Interviewer: The site on HybF, a hydrogenase nickel incorporation protein from an unclassified Actinomycetota, combines a strand edge, a neighbouring helix and several acidic side chains. How does a nanobody cover the nonpolar parts while satisfying the polar ones?

The target sequence is: MHEIGITQGIIDRAREAAVQNGAERITEVHIVITPVADFTEDALQMFFTMLTEDDDLFRGAVLHADHRPVAATCQECGDEFSVEAPGPTCPKCGSFNVRLDPEAPMVQLTDVIIDEG

The starting nanobody is: QVQLVESGGGSVQAGGSLRLSCAASGNISSISAMGWFRQAPGKEREGVAALIIGIGRIYYADSVKGRFTVSLDNAKNTVYLQMNSLKPEDTALYYCAAQENAFVYKLKDASSYDYWGQGTQVTVSA

Modelled complex:
Amino acid sequence: MHEIGITQGIIDRAREAAVQNGAERITEVHIVITPVADFTEDALQMFFTMLTEDDDLFRGAVLHADHRPVAATCQECGDEFSVEAPGPTCPKCGSFNVRLDPEAPMVQLTDVIIDEG
Amino acid sequence: QVQLVESGGGSVQAGGSLRLSCAASGNISSISAMGWFRQAPGKEREGVAALIIGIGRIYYADSVKGRFTVSLDNAKNTVYLQMNSLKPEDTALYYCAAQENAFVYKLKDASSYDYWGQGTQVTVSA
């Protein structure tokens, strides 16, 4: 599944960063999800739990997701606006011919919190 | 460079309240976390509370949970520590500290903080 690979990538990045900082434990992993994503936060939460359940570095770790908007351009009138949910229409002209920012990520790791006790 | 200036310390009787302020100045756009530490005479410096600015995540030491509250005024670049139900054990020199450009946070570890204020004294009498 596409979501499991994304979730594993987040875990791998968090592990690498934490280990480079001498961590014994990761307590929180913070991510951003955007409307570009074709999956739910619930799916990421489920895979995070599954992929970390036997990993001492992630013992008790919580995945926190922040849902952020994405910049968009109407392909009919050129208007630029912010999209917070899938399936947008242009607020100026009503067209559904809208392009989301091609550089926007589906999910991005933003912060890792480590704690020794 | 970042400069941190604490204020609001003083003397109060047990059960009282104080509000500490930490004003940040200089190249503050790079600050990713701010924290409060305290050091009582003859004791090691300990973490009290911390805030990761970008995500709003707040840490409190167990000894102050429910009594202390951290808040941030972005317009004034100032972090506050509201201290309620103060106890004699809270008597200490209180320091403000900041982390620059952190991605991984060890919020209660003083060695993770790049900038420090000079401290403000809090004294709680029985």

Designer: Every structure and outcome here is computed, and no binding has been measured. Numbering runs sequentially along each chain. Initially, the binder's CDR3 pairs with the target strand through backbone hydrogen bonds to Val112 and Ile114, while CDR2 lies over target Glu28, His30, Asp111 and Ile113. Each mutant is made from, and compared with, the best design so far, the incumbent.

Interviewer: What is the verdict on L107I?

Designer: Predicted to be neutral, so the incumbent stays. Binder Leu107, in CDR3, rests against target Ile113, which isoleucine only grazes. Meanwhile, binder Tyr59 picks up target Glu28 and Ile113, and binder Arg57 loses its packing against Glu28. These shifts may cancel.

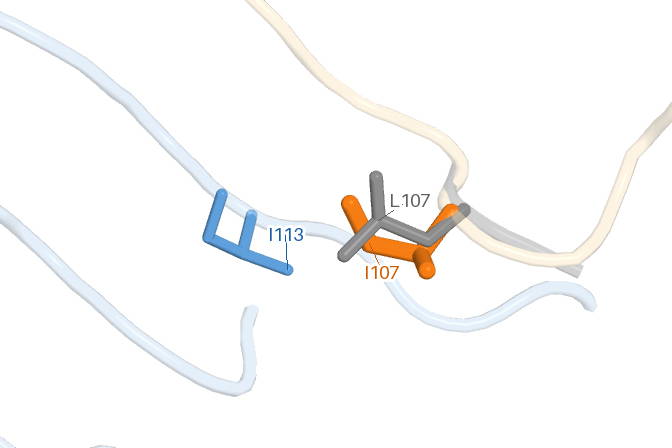
L107I beside target Ile113, with the old side chain gray, the new one orange and target residues blue. In every panel, a dashed line is a polar contact in that particular model; a bond that most other predictions lack is treated as absent in the text.

Interviewer: Can I order Y105V without worrying about losing binding?

Designer: No, predicted binding drops sharply. Binder Tyr105 lies across target Asp111 and Ile113 while its backbone bonds to Val112 and Ile114. With valine, no reliable pose emerges. A short side chain probably cannot cover the strand as the ring does.

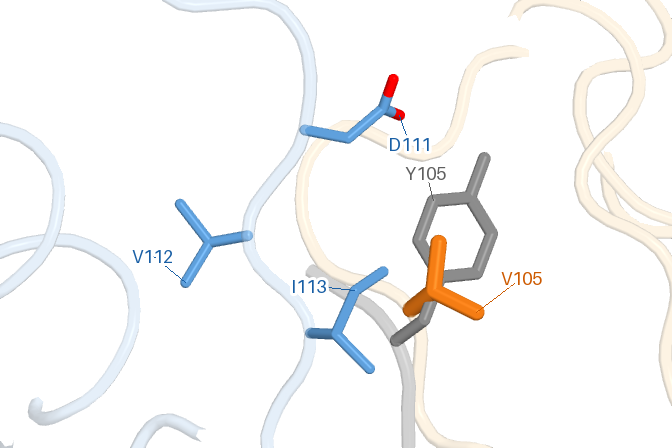
Y105V with target Asp111, Val112 and Ile113.

Interviewer: How would you categorise Y105W?

Designer: Affinity-reducing in the prediction. Tryptophan keeps an aromatic ring at this position, yet its docking is also uncertain, leaving no new contacts to interpret. Aromatic character alone seems insufficient.

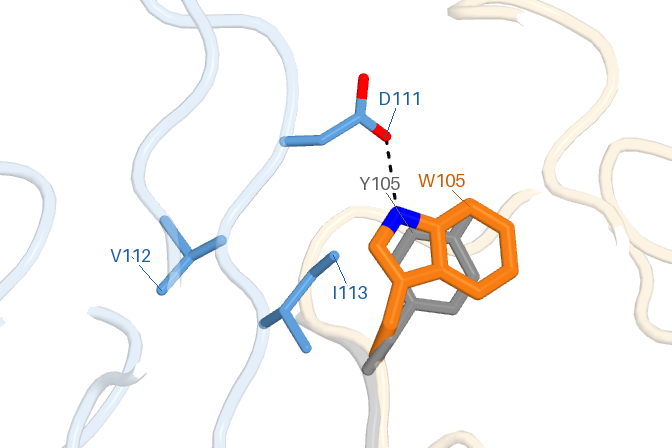
Y105W with target Asp111, Val112 and Ile113.

Interviewer: If the binder carried K106R, would its binding get stronger?

Designer: Yes, it is predicted to, and this becomes the incumbent. Binder Lys106 touches target Ile114 and forms a salt bridge with Glu116. Arginine keeps Ile114, bridges to Asp115 instead and hydrogen-bonds to the backbone of target Asn21. Its broad guanidinium group can serve several acceptors, which may explain the gain. Binder Asp109 also no longer sits close to the like charge of Glu116.

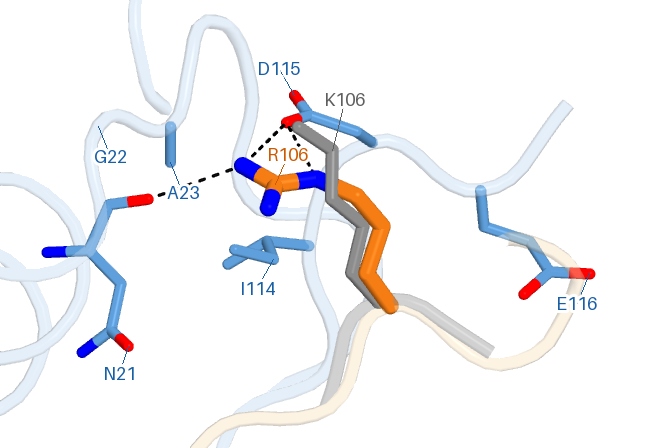
K106R among target Asn21, Ile114, Asp115 and Glu116.

Interviewer: How does F103G compare with the incumbent?

Designer: It falls far short in predicted affinity. Binder Phe103 sits between helix and strand, against target Ala17, Leu109, Thr110, Asp111 and Val112. Glycine keeps only the backbone bond to Val112. A new salt bridge from binder Arg106 to target Glu116 apparently cannot repay the lost packing.

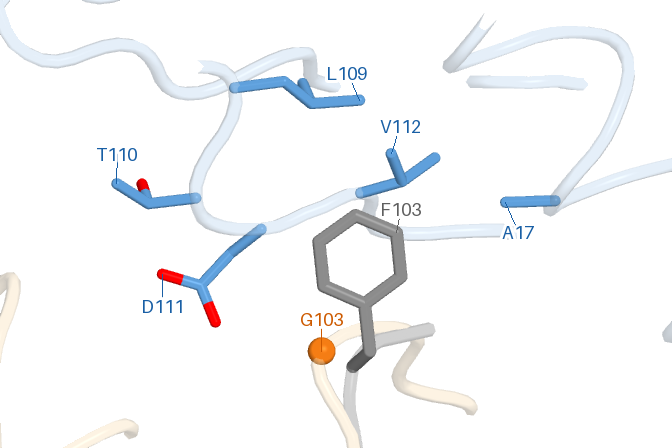
F103G with target Ala17 and Leu109 through Val112.

Interviewer: What is the verdict on F103P/Y105H?

Designer: Predicted to be detrimental. Binder Pro103 retains the backbone bond to target Val112 but gives up the ring's packing. Binder His105 keeps the tyrosine's contacts and adds a hydrogen bond to target Asp111. The missing phenyl ring is a plausible cause, though the two changes cannot be separated.

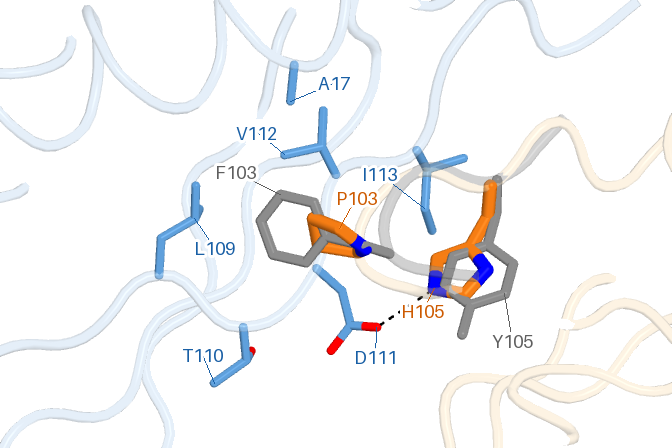
F103P/Y105H with target Ala17 and Leu109 through Ile113.

Interviewer: Can I order I55D/Y59I without risking binding?

Designer: No, expect a large loss. In the incumbent's CDR2, Ile55 leans on target His30 and Asp111, while Tyr59 hydrogen-bonds to target Glu28 and touches Ile113 and Glu116. The mutant has no dependable pose. Aspartate could be repelled by Asp111, and isoleucine has no hydroxyl to offer Glu28, so either might be responsible.

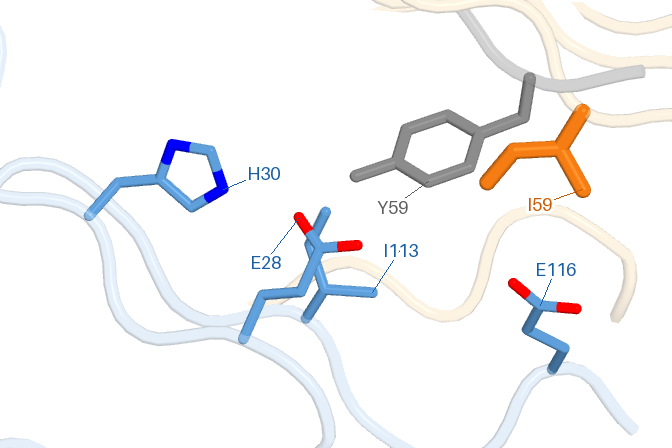
Y59I with target Glu28, His30, Ile113 and Glu116.

Interviewer: How would you categorise Y105W now that the binder has Arg106?

Designer: Again affinity-reducing by prediction. This time there is a pose: tryptophan preserves the backbone pairing and the contact with target Asp111, adding a hydrogen bond to Asp111 and packing against Ile113. Those contacts do not explain the loss.

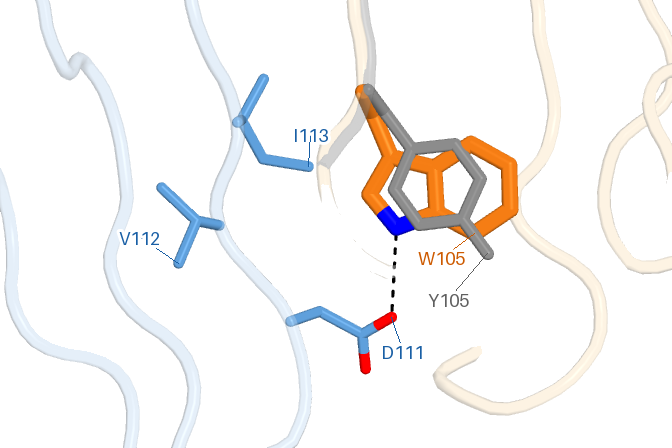
Y105W in the Arg106 background, with target Asp111, Val112 and Ile113.

Interviewer: Would F103L make binding stronger?

Designer: No, it is predicted to weaken greatly. Leucine reaches the same target residues as phenylalanine and keeps the backbone bond. Binder Val104 even gains target Val112, and binder Arg106 gains Glu116. Contacts alone give no reason for the drop, but I infer that a flat ring fills this space better than a branched chain.

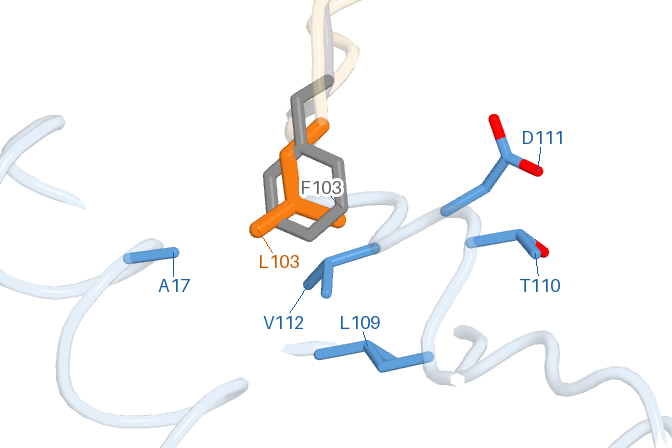
F103L with target Ala17 and Leu109 through Val112.

Interviewer: Where does F103L/V104Y stand against the incumbent?

Designer: Far below it in predicted affinity, with no trustworthy pose. Binder Val104 normally nestles among target Ala17, Asn21 and Ile114, where tyrosine might be too bulky. But F103L is already very costly alone, so this says little about the tyrosine.

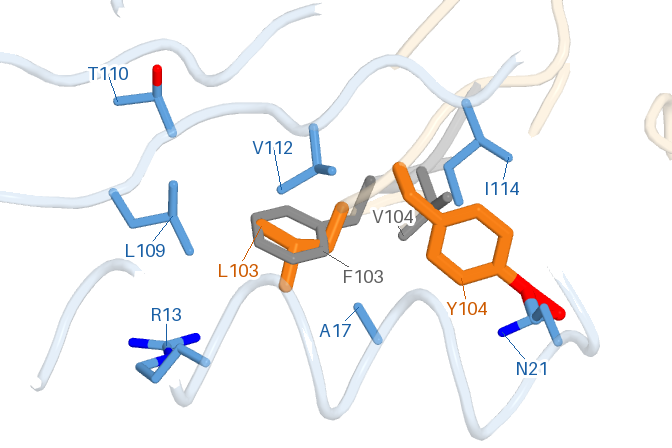
F103L/V104Y with target Ala17, Asn21, Leu109, Val112 and Ile114.

Interviewer: Your verdict on R57K/L107P?

Designer: Predicted to be beneficial, and both changes are carried forward. Binder Lys57 preserves the arginine's salt bridge to target Glu28. Binder Leu107 only brushes target Ile113 and Glu116 in the previous incumbent, whereas proline settles against Ile113. Binder Tyr105 also regains Ile113, while binder Ile52 loses it. Proline may steady the loop, but neither change is tested alone.

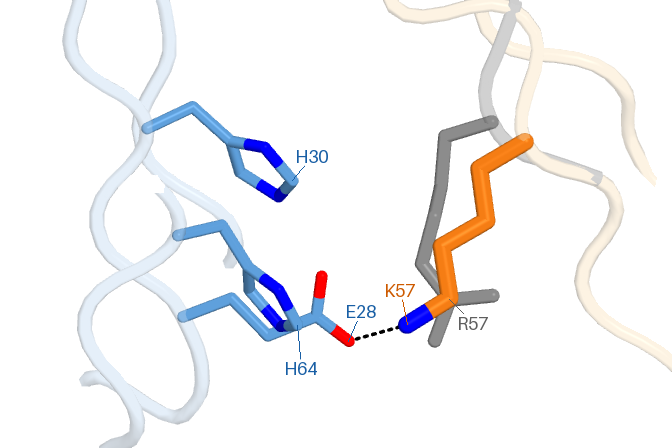
R57K with target Glu28, His30 and His64.

Interviewer: Can I order Y59M and count on keeping binding?

Designer: No, modelled binding falls steeply. Methionine still touches target Ile113 but loses both the tyrosine's hydrogen bond and its packing with Glu28. Binder Ile52 also replaces Tyr105 against Ile113. This suggests that the position needs a ring and hydroxyl able to engage the glutamate.

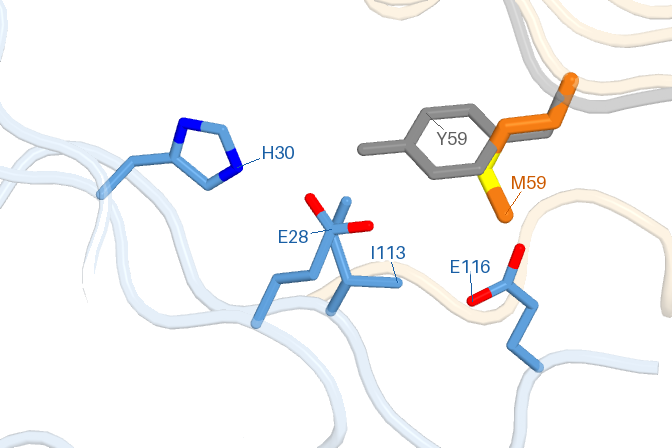
Y59M with target Glu28, His30, Ile113 and Glu116.

Interviewer: Which category does R106H fall into?

Designer: Affinity-reducing, as computed. Binder Arg106 now hydrogen-bonds to the backbone of target Asn21 and Gly22, at the end of the helix. Histidine keeps Ile114, touches Asp115 and Glu116, and bonds to the Glu116 backbone instead. Lysine also lacks the bonds to the helix end, so these probably underlie arginine's advantage.

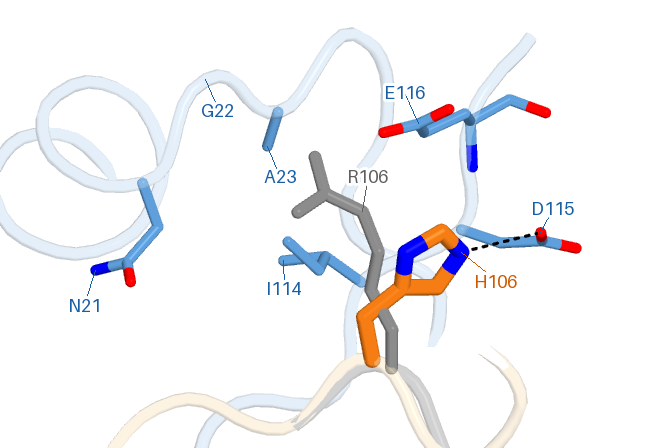
R106H among target Asn21, Gly22 and Ile114 through Glu116.

Interviewer: If the binder carried D109L, would it bind more strongly?

Designer: No, predicted binding stays about the same, and the incumbent stands. Binder Asp109, in CDR3, touches target Glu116, while leucine has no consistent partner. Neither that contact nor the pairing of like charges seems to matter much.

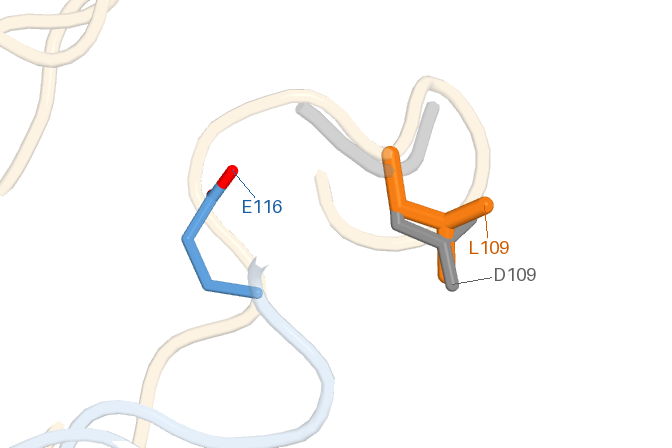
D109L with target Glu116.

Interviewer: How does Y59L/D109Y measure up to the incumbent?

Designer: It is predicted to fall well short. Binder Leu59 loses the tyrosine's hold on target Glu28 and Ile113, while binder Tyr109 touches target Glu116 as aspartate does. Binder Ile52 again displaces Tyr105 at Ile113. Given Y59M, I suspect position 59, although this pair cannot establish that.

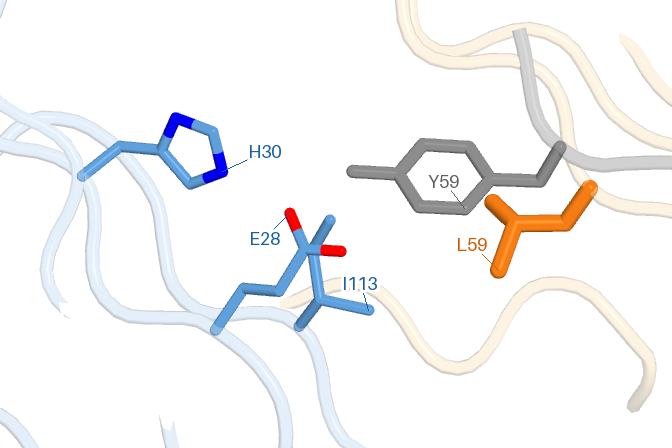
Y59L with target Glu28, His30 and Ile113.

Interviewer: And the verdict on V104M?

Designer: Strongly detrimental in the prediction. Methionine keeps the valine's contacts with target Ala17, Asn21 and Ile114 and extends to Ala18 and Val112, but binder Arg106 loses its bond to the target Gly22 backbone. The longer chain may crowd the space between helix and strand, so touching more need not mean fitting better.

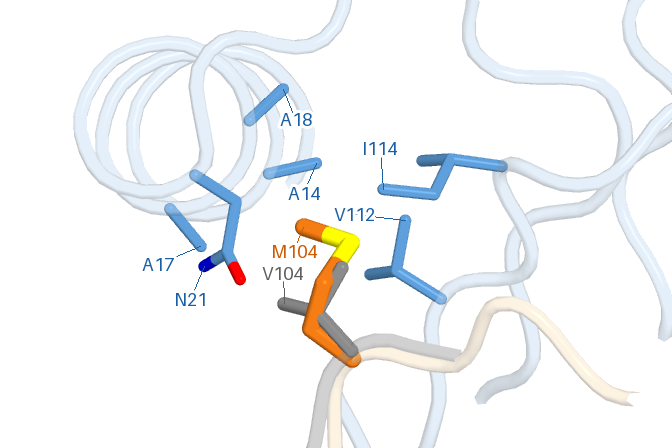
V104M among target Ala17, Ala18, Asn21, Val112 and Ile114.

Interviewer: Can I order G54T without worrying about binding?

Designer: Yes, predicted binding improves, making this the incumbent. Binder Gly54, in CDR2, has no lasting contact with the target. Threonine adds a hydrogen bond to target Asp111. A small hydroxyl side chain suits a carboxylate, and that bond is the likely benefit.

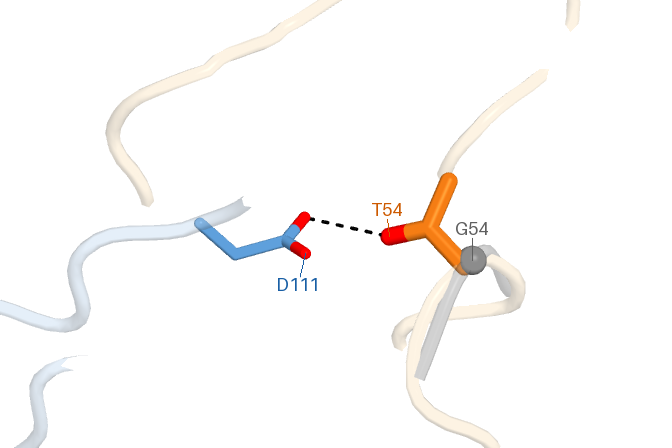
G54T with target Asp111.

Interviewer: How would you categorise V104K?

Designer: Strongly affinity-reducing by prediction, and no convincing pose is found. A long, charged chain replaces the valine among target Ala17, Asn21 and Ile114. As with methionine, size is probably a problem, and burying a charge could add to it.

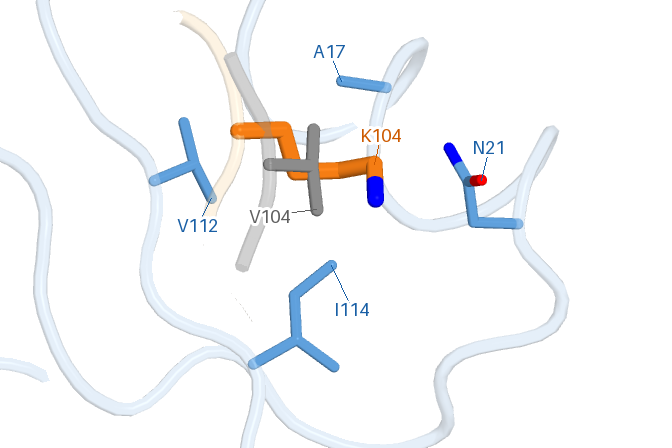
V104K with target Ala17, Asn21, Val112 and Ile114.

Interviewer: Which design comes out best overall?

Designer: The one carrying G54T/R57K/K106R/L107P. Its predicted binding is far better than the starting nanobody's, and its interface is modelled with confidence.

Its sequence is: QVQLVESGGGSVQAGGSLRLSCAASGNISSISAMGWFRQAPGKEREGVAALIITIGKIYYADSVKGRFTVSLDNAKNTVYLQMNSLKPEDTALYYCAAQENAFVYRPKDASSYDYWGQGTQVTVSA

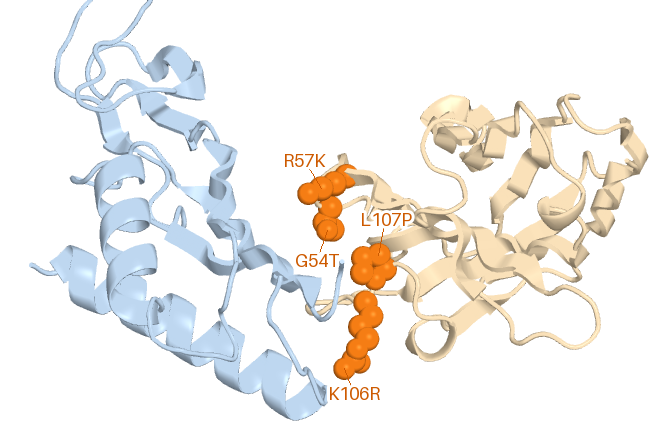
The final complex, with the target pale blue, the binder pale orange and side chains that differ from the start as orange spheres.

Interviewer: So what does this target want from a binder?

Designer: The predictions favor a CDR3 that pairs its backbone with target Val112 and Ile114 and presents closely fitted side chains. That means phenylalanine at binder position 103 between helix and strand, compact valine at 104, and tyrosine at 105 over target Asp111 and Ile113. Arginine at 106 reaches the backbone of target Asn21 and Gly22 and the charge of Asp115.

Around that core, they favor partners for the target's acids: binder Thr54 for Asp111, and Tyr59 and a positive residue at 57 for Glu28. Binder Lys57 and Pro107 are supported only as a pair. Binder Ile55 covers target His30 and Asp111, and binder Lys108 bridges to target Glu116, though neither is tested alone. Binder position 109 tolerates leucine, and 107 tolerates isoleucine.

They disfavor removing the ring at 103, lengthening the side chain at 104, trading Tyr105 for valine or tryptophan, shortening Arg106, and replacing Tyr59 with an aliphatic residue.